Antibody Fv mutations against a Pectinatus DUF2922 protein

The target is a DUF2922 domain-containing protein from Pectinatus.

Target sequence: MAATKKLQMVFALEDGKKLTYSLSNPKDGITKAEVEAAMNSMITNNIVSKNGVAASTIAEAYVRTTENVELA

Starting Fv, numbered sequentially along each chain: VH: EVKLVESGGGLVAPGGSLKLSCAASGFTFSYYGMSWVRQTPEKRLEWVAYINRNSNPIYYPDTVKGRFTISRDNAKNTLYLQMSSLKSEDTAIYYCIREGFGLDYWGQGTTLTVSS VL: DVLMTQTPLSLPVSLGDQASISCRSSQTLSDSPGDALLEWYLQKPGQSPKLLIYRVSNRESGVPDRFSGSGSGTDFTLKISRVEAEDLGVYYCFQRQSELHTFGGGTKLEIK

The predicted pose of the binder on its target:
Amino acid sequence: MAATKKLQMVFALEDGKKLTYSLSNPKDGITKAEVEAAMNSMITNNIVSKNGVAASTIAEAYVRTTENVELA
Amino acid sequence: EVKLVESGGGLVAPGGSLKLSCAASGFTFSYYGMSWVRQTPEKRLEWVAYINRNSNPIYYPDTVKGRFTISRDNAKNTLYLQMSSLKSEDTAIYYCIREGFGLDYWGQGTTLTVSS
Amino acid sequence: DVLMTQTPLSLPVSLGDQASISCRSSQTLSDSPGDALLEWYLQKPGQSPKLLIYRVSNRESGVPDRFSGSGSGTDFTLKISRVEAEDLGVYYCFQRQSELHTFGGGTKLEIK
């Protein structure tokens, strides 16, 4: 099964814009709480910004799964 | 079984000070941003403070900035709100809130009355 | 500051009716349609508020599918397709798009 997974982490910035980080191949069984903790740590460590505007809060997160299905 | 229990409310004269506490249990406290929201006697809700996991960032609306200080002690699973220079318009029920992708969990509130 | 205006202030209904509550922001909340950090909360009598809807249209876990949210730009709506007694209380919209978060003034859903 050739499915790929990407964790999408969406942040709200202080100016009201949004910024998305993607993480390839998140661990199986990653929980909402673990993702919330990581996203909040990224805000606290000031590693989420765009054009000098920092992230203020977490907006959403989800795992996007993509699978190529062979035609019969 | 997320629990948030506020305490420290009471009656205070104008110009006075009071510190609220919120005891958190049933989740890993240090993972989350936390907020205080108050409800006035007119039933209006007003956000008054936000603090992220390592006390960074912290945000306040202008109505309380300079008078209120939010803080947290992750080792004690406790959120605080230090209030000073209190005014009659600060009279409200104060709710402790865990933030996820919304204001996920609210405590039952503690009441502050500012009256002469 | 982003002002959030709710209408109506009071909404009397009969059980089984559809209810519709409006929330208007003083500024556009998102650069993408339907993507605002706009939330709906219900406060039942004697209880603290509880999250119903986040990001305009997403129901929180345990919220019945008779609740639906929609909107974009400055205009947002909460609909209840068939009001039940447990739905009575005060509904608040809330934006946390920027660092300065604001609630709407509330809409009381009550039996006429």
């Amino acid at each position: 099964m050739a499915a790929t997974k990407k964790l999408q982490m969406v942040f709200a910035l202080e100016d009201g814009k949004k910024l998305t980080y993607s993480l390839s191949n998140p661990k199986d069984g990653i929980t909402k709480a673990e993702v919330e903790a990581a996203m909040n740590s990224m805000i606290t460590n000031n590693i989420v910004s765009k054009n000098g505007v920092a992230a203020s809060t977490i907006a959403e997160a989800y795992v996007r799964t993509t699978e190529n299905v062979e035609l019969a | 079984e997320v629990k948030l229990v506020e305490s420290g409310g009471g009656l205070v004269a104008p110009g006075g000070s009071l510190k609220l506490s919120c005891a958190a249990s049933g989740f890993t406290f240090s993972y989350y941003g936390m907020s205080w929201v108050r409800q006035t006697p007119e039933k209006r809700l007003e956000w008054v403070a936000y603090i992220n996991r390592n006390s960074n960032p912290i945000y306040y609306p202008d109505t309380v900035k300079g008078r209120f200080t939010i803080s947290r002690d992750n080792a004690k699973n406790t959120l605080y709100l230090q209030m000073s220079s209190l005014k009659s318009e600060d009279t409200a029920i104060y709710y402790c809130i865990r933030e996820g992708f919304g204001l996920d969990y609210w405590g039952q509130g503690t009441t502050l009355t500012v009256s002469s | 500051d982003v002002l959030m205006t709710q209408t109506p202030l009071s909404l009397p209904v009969s059980l089984g009716d559809q209810a519709s509550i409006s929330c208007r922001s003083s500024q556009t909340l998102s650069d993408s349609p339907g993507d605002a950090l706009l939330e709906w909360y219900l406060q039942k009598p004697g209880q603290s508020p509880k999250l119903l809807i986040y990001r305009v249209s997403n129901r929180e876990s345990g919220v019945p599918d008779r609740f639906s949210g929609s909107g974009s730009g400055t205009d947002f709506t909460l609909k209840i397709s068939r009001v039940e007694a447990e739905d009575l209380g005060v509904y608040y919209c809330f934006q946390r798009q920027s660092e300065l978060h604001t609630f709407g003034g509330g809409t009381k859903l009550e039996i006429k």

All structures and outcomes here are computed predictions, not measurements.

1. The first trial pairs heavy-chain N52D with light-chain S98D. Asn52 packs against target Asn40, while Ser98 only grazes target Leu13, Glu14 and Gly16. The pair is predicted to be highly detrimental to binding. No reliable pose emerges. Extra negative charge near target Glu14 could be unfavorable, but either mutation may be responsible.

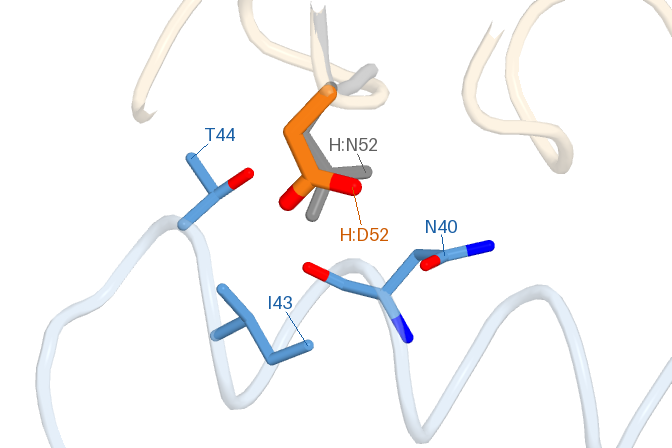
Heavy-chain N52D on the parent pose near Asn40, Ile43 and Thr44, with the old side chain gray, the new one orange and target residues blue. Throughout, dashed lines are the polar contacts of just the one model drawn; the description keeps to bonds found in a majority of the models.

2. In heavy-chain Y31F/F101S, Tyr31 starts against target Ala33 and Ala37, its backbone hydrogen-bonded to Asn40. Phe101 nestles among target Lys32, Glu36, Met39 and the Ile58 to Ala61 stretch. Predicted binding comes out much weaker than for the parent sequence. The complex cannot be placed with confidence. Losing the ring that spans the target's helix and strand seems a likelier cause than losing Tyr31's hydroxyl.

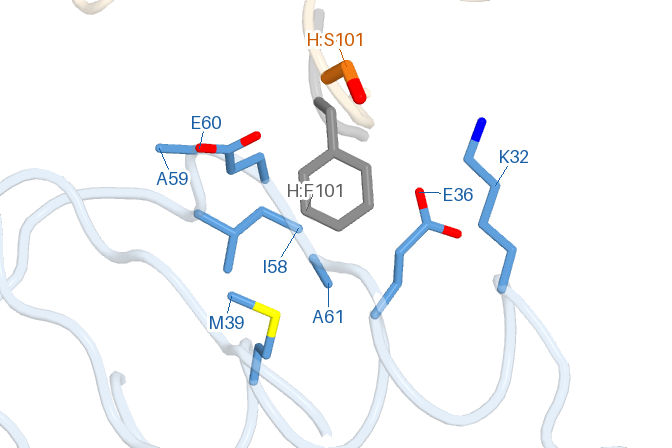
Heavy-chain F101S on the parent pose, among target Lys32, Glu36, Met39 and Ile58 to Ala61.

3. Heavy-chain F101V changes only that phenylalanine between helix and strand. Predicted binding is far lower, with no dependable pose. Valine is hydrophobic too, so this site probably also needs the ring's reach and flat shape.

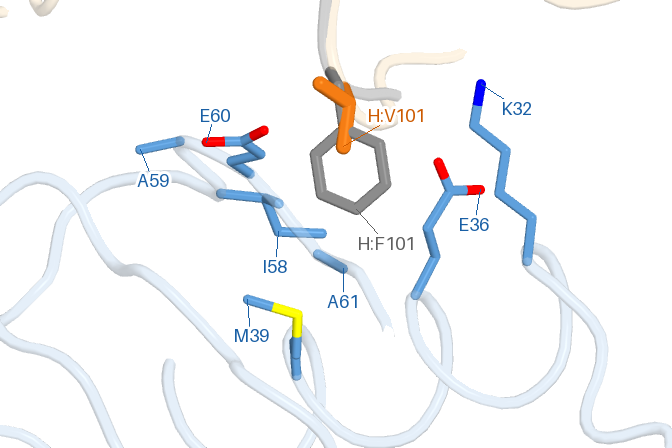
Heavy-chain F101V with target Lys32, Glu36, Met39 and Ile58 to Ala61.

4. Light-chain E99K replaces a CDR-L3 glutamate lying close to target Glu14, another acid. The mutation is expected to raise affinity. Lys99 packs against Glu14, and removing the repulsion is the likely benefit. In the heavy chain, Asn52 and Arg53 gain hydrogen bonds to target Asn40 and Thr44, respectively, though Arg53 stops packing against Ser41. This becomes the parent sequence.

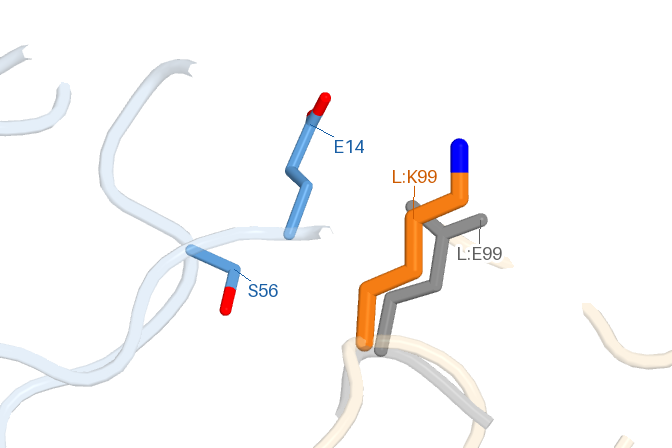
Light-chain E99K near target Glu14 and Ser56.

5. Next come heavy-chain G100Y and light-chain Q97S. Gly100 brushes target Glu36 and Ile58, while Gln97 rests on target Gly16 and hydrogen-bonds to its backbone. What follows for predicted binding is impairment. The Fv docks differently, with Tyr100 against target Thr57 and Ser97 just reaching Asp15. Crowding at position 100 or the lost glutamine bond could each explain it.

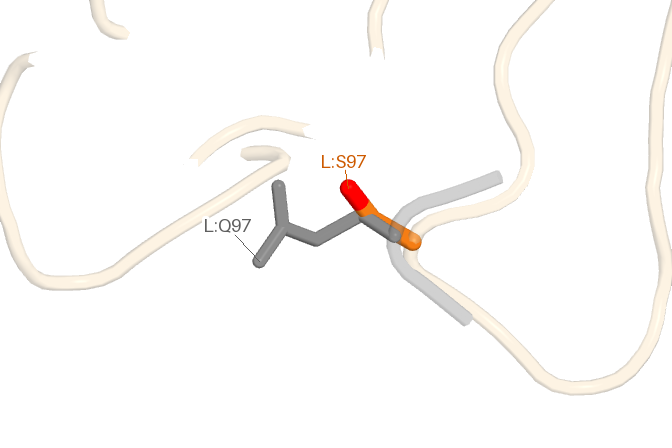
Light-chain Q97S, with the old binder laid onto the new pose and no target residue close enough to draw.

6. Heavy-chain N54S/F101P alters an asparagine resting on target Thr44 and the ring beside target Met39. The combination is predicted to be very harmful to binding, and gives no credible pose. Proline lacks phenylalanine's reach and constrains the loop backbone, which could be enough regardless of Ser54.

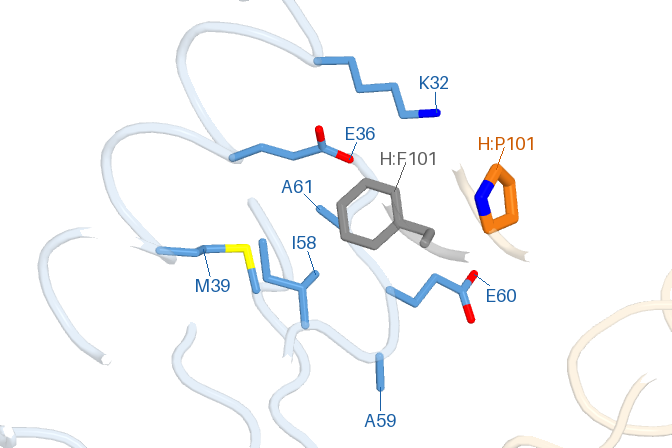
Heavy-chain F101P with target Lys32, Glu36, Met39 and Ile58 to Ala61.

7. Heavy-chain G33Y/F101R replaces a CDR-H1 glycine that skims target Asn40, along with the same phenylalanine. Modelled binding comes out far weaker than for the parent sequence, and the docking is uncertain. Arginine is long, but would bring charge into a partly nonpolar site beside target Lys32. Tyr33 may add crowding.

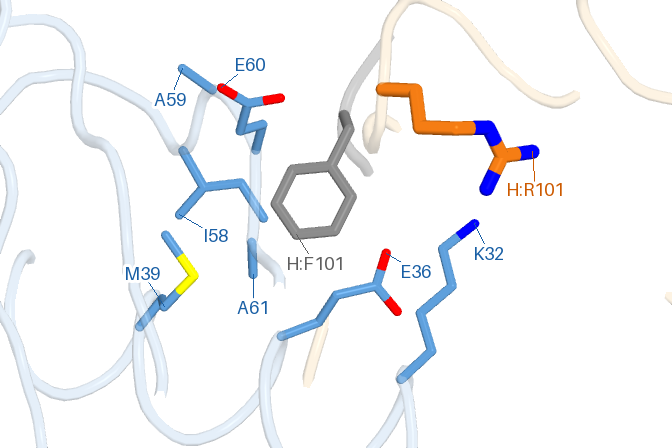
Heavy-chain F101R on the parent pose, among target Lys32, Glu36, Met39 and Ile58 to Ala61.

8. Heavy-chain R53Q/F101Y combines a hydroxyl on that ring with a change to Arg53, which packs against target Asn40 and hydrogen-bonds to Ala37, Ser41 and Thr44. Predicted binding is sharply lower, without a trustworthy pose. The site may have no room for a hydroxyl, although the loss of arginine prevents a clean assignment.

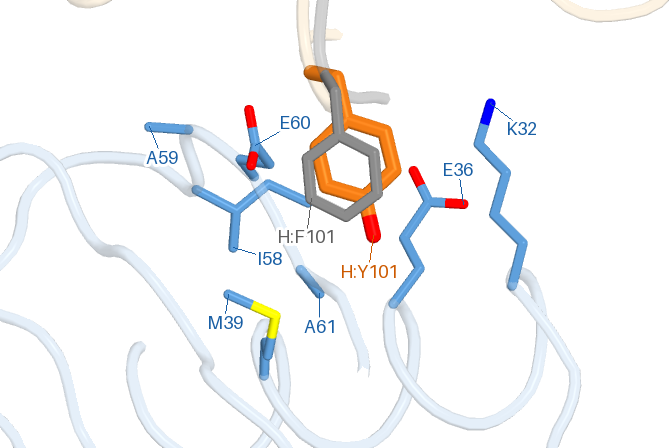
Heavy-chain F101Y with target Lys32, Glu36, Met39 and Ile58 to Ala61.

9. This trial combines heavy-chain Y31D with light-chain N58K. Tyr31 lies over target Ala33 and Ala37, whereas Asn58 has no consistent contact. The mutations are expected to raise affinity. Asp31 gives up Ala33 but keeps Ala37 and the backbone bond to Asn40. Lys58 forms a salt bridge with target Glu60, a plausible but unisolated source of the gain. Heavy-chain Tyr50 also engages target Ser56 and Thr57, while hydrogen bonds to target Ser41 and Lys18 drop out. Both mutations join the parent sequence.

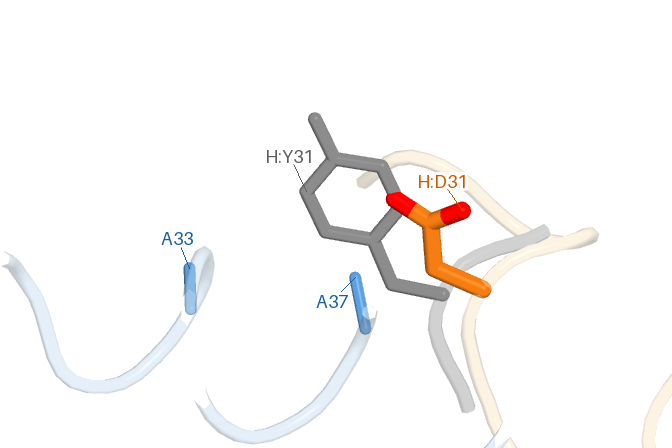
Heavy-chain Y31D near target Ala33 and Ala37.

10. Heavy-chain Y50S/G100L changes the tyrosine that bonds to target Ser56's backbone and covers Thr57, plus the glycine near target Glu36 and Ile58. The predicted result is severe impairment, with no convincing pose. Serine is probably too short to replace the tyrosine contacts, and leucine may not fit where glycine does.

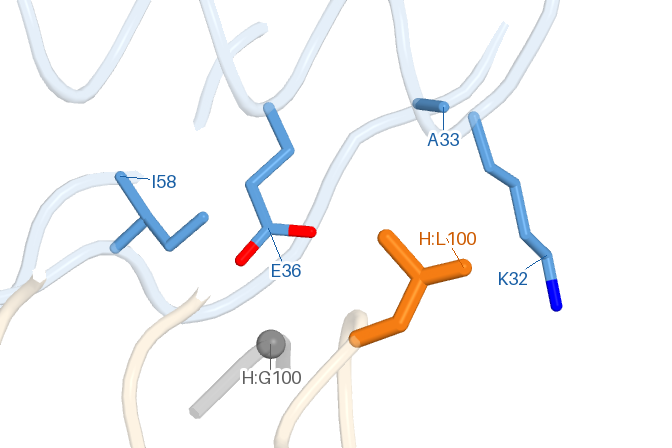
Heavy-chain G100L near target Lys32, Ala33, Glu36 and Ile58.

11. Heavy-chain R53N accompanies light-chain R55K. Arg53 contacts target Ala37, Asn40 and Thr44, while Arg55 packs against target Lys18 and Ala59 and salt-bridges Glu60. The pair is predicted to be roughly neutral for binding. Asn53 still touches Asn40 and bonds to Thr44, and Lys55 keeps the salt bridge, though near the like charge of Lys18. Heavy-chain Asn52 trades Asn40 for Thr44. Gains and losses seem to balance, and the parent sequence stays.

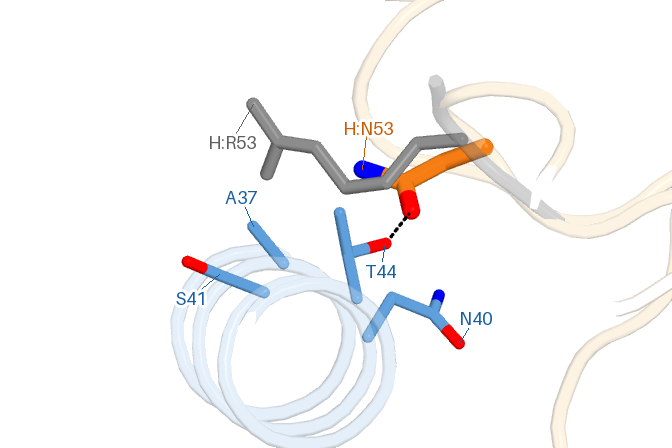
Heavy-chain R53N with target Ala37, Asn40, Ser41 and Thr44.

12. Heavy-chain Y32H comes with light-chain S30Y. Tyr32 packs against and hydrogen-bonds to target Glu36, and Ser30 is just within reach of target Lys18. Predicted binding comes out much weaker than for the parent sequence. Yet His32 keeps both interactions, and Tyr30 only brushes target Gly16 to Lys18. Light-chain Arg55 loses packing on target Glu60, but heavy-chain Arg98 gains a salt bridge to Glu36. The contacts do not explain so large a drop.

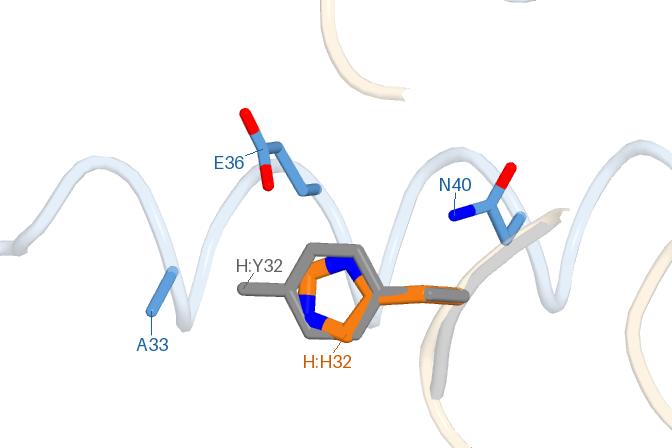
Heavy-chain Y32H near target Ala33, Glu36 and Asn40.

13. Heavy-chain R53H/G100V alters the arginine along the target helix at Ala37, Asn40 and Thr44, and the glycine preceding Phe101. Predicted binding is far lower, and no pose is well supported. Since position 53 can accommodate asparagine, a branched valine distorting CDR-H3 is the stronger suspect, though histidine may contribute.

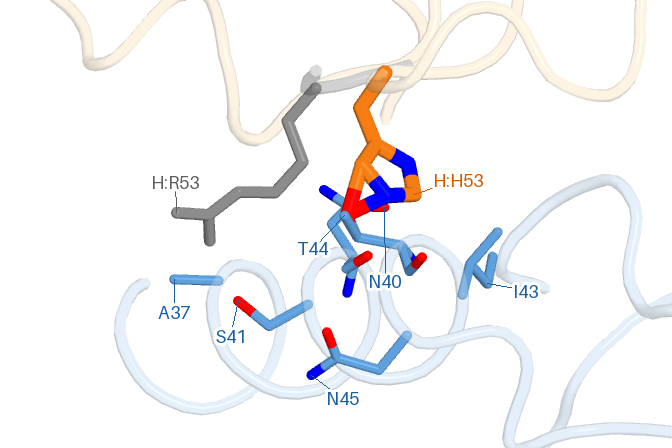
Heavy-chain R53H with target Ala37, Asn40, Ser41 and Ile43 to Asn45.

14. Light-chain D35E/R55Y changes two salt-bridging residues. Asp35 pairs with target Lys18, and Arg55 pairs with target Glu60 while touching Lys18 and Ala59. The mutations are expected to raise affinity. Both bridges disappear, but Glu35's backbone bonds to Lys18, and Tyr55 packs across target Val10, Lys18, Ala59 and Glu60. A ring plausibly suits this strand surface, with light-chain Lys58 still countering Glu60. Both mutations are carried forward, their separate effects unknown.

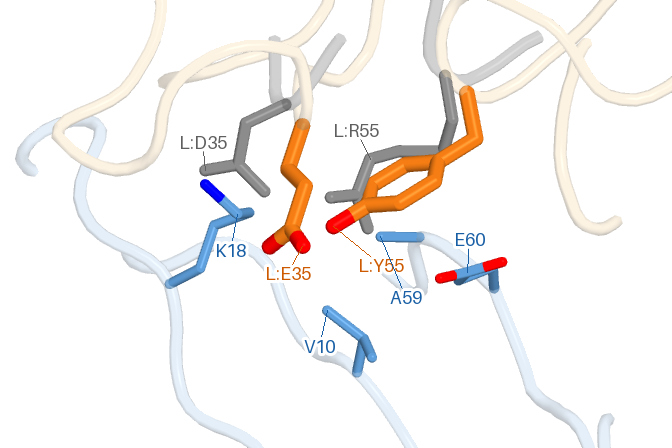
Light-chain R55Y and D35E with target Val10, Lys18, Ala59 and Glu60.

15. Heavy-chain G100D alone replaces the glycine that lightly contacts target Glu36 and Ile58. What follows for predicted binding is major impairment. The Fv shifts to another pose, where Asp100 hydrogen-bonds to target Thr57. Repulsion from Glu36 may contribute, but uncharged replacements also appear in weaker designs, suggesting a need for glycine's small size or flexibility.

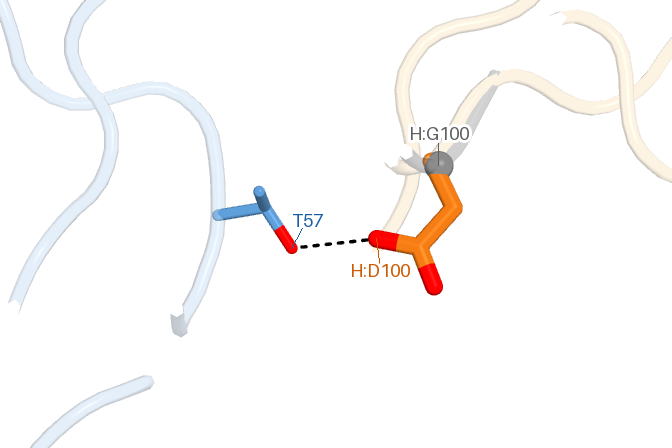
Heavy-chain G100D near target Thr57, with the old binder laid onto the new pose.

16. Heavy-chain Y32R is paired with light-chain L37Y. Tyr32 packs and bonds with target Glu36, and Leu37 sits against target Ala12, Lys18 and Ala59. The pair is predicted to be strongly detrimental to binding. Arg32 salt-bridges Glu36, and Tyr37 bonds to the backbone of target Phe11 and Ala12. However, light-chain Tyr55 loses target Lys18 and light-chain Arg96 loses its bond to Thr57. The bulkier ring may displace its neighbors, or Tyr32's packing may be hard to replace.

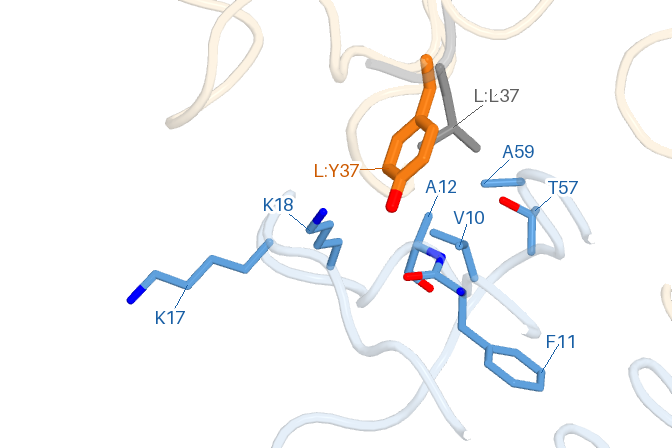
Light-chain L37Y with target Val10, Phe11, Ala12, Lys17, Lys18, Thr57 and Ala59.

The best design comes from trial 14, carrying heavy-chain Y31D and light-chain D35E/R55Y/N58K/E99K. It is predicted to bind far better than the starting Fv, with a confidently modelled interface.

Final sequence: VH: EVKLVESGGGLVAPGGSLKLSCAASGFTFSDYGMSWVRQTPEKRLEWVAYINRNSNPIYYPDTVKGRFTISRDNAKNTLYLQMSSLKSEDTAIYYCIREGFGLDYWGQGTTLTVSS VL: DVLMTQTPLSLPVSLGDQASISCRSSQTLSDSPGEALLEWYLQKPGQSPKLLIYYVSKRESGVPDRFSGSGSGTDFTLKISRVEAEDLGVYYCFQRQSKLHTFGGGTKLEIK

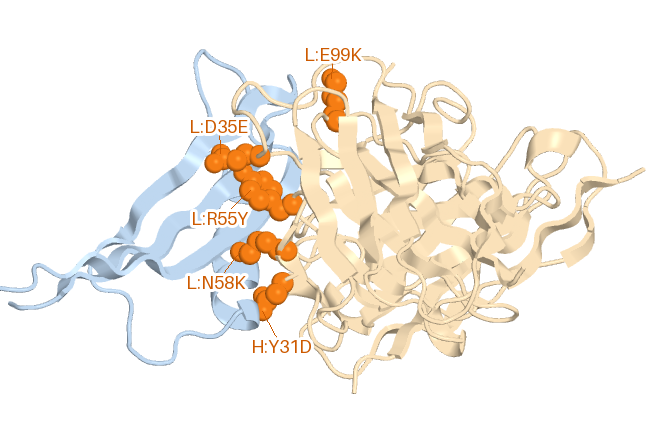
The final complex, with the target pale blue, the binder pale orange and side chains that differ from the start as orange spheres.

For this target, the predictions favor heavy-chain Phe101 between the helix and strand at Met39 and Ile58 to Ala61, preceded by Gly100. Every variant changing either fares worse. They also support keeping heavy-chain Tyr32 against target Glu36 and Tyr50 against Ser56 and Thr57, though both are changed only in pairs. Polar CDR-H2 residues serve target Asn40 and Thr44, with some latitude at position 53.

On the light chain, the predictions favor lysines at 99 and 58, facing target Glu14 and Glu60. Tyr55 and Leu37 cover the strand surface, while Arg96 and Gln97 hydrogen-bond to the target backbone. Avoid acids facing target Glu14 or Glu36, and do not assume that an extra salt bridge makes up for disturbed packing.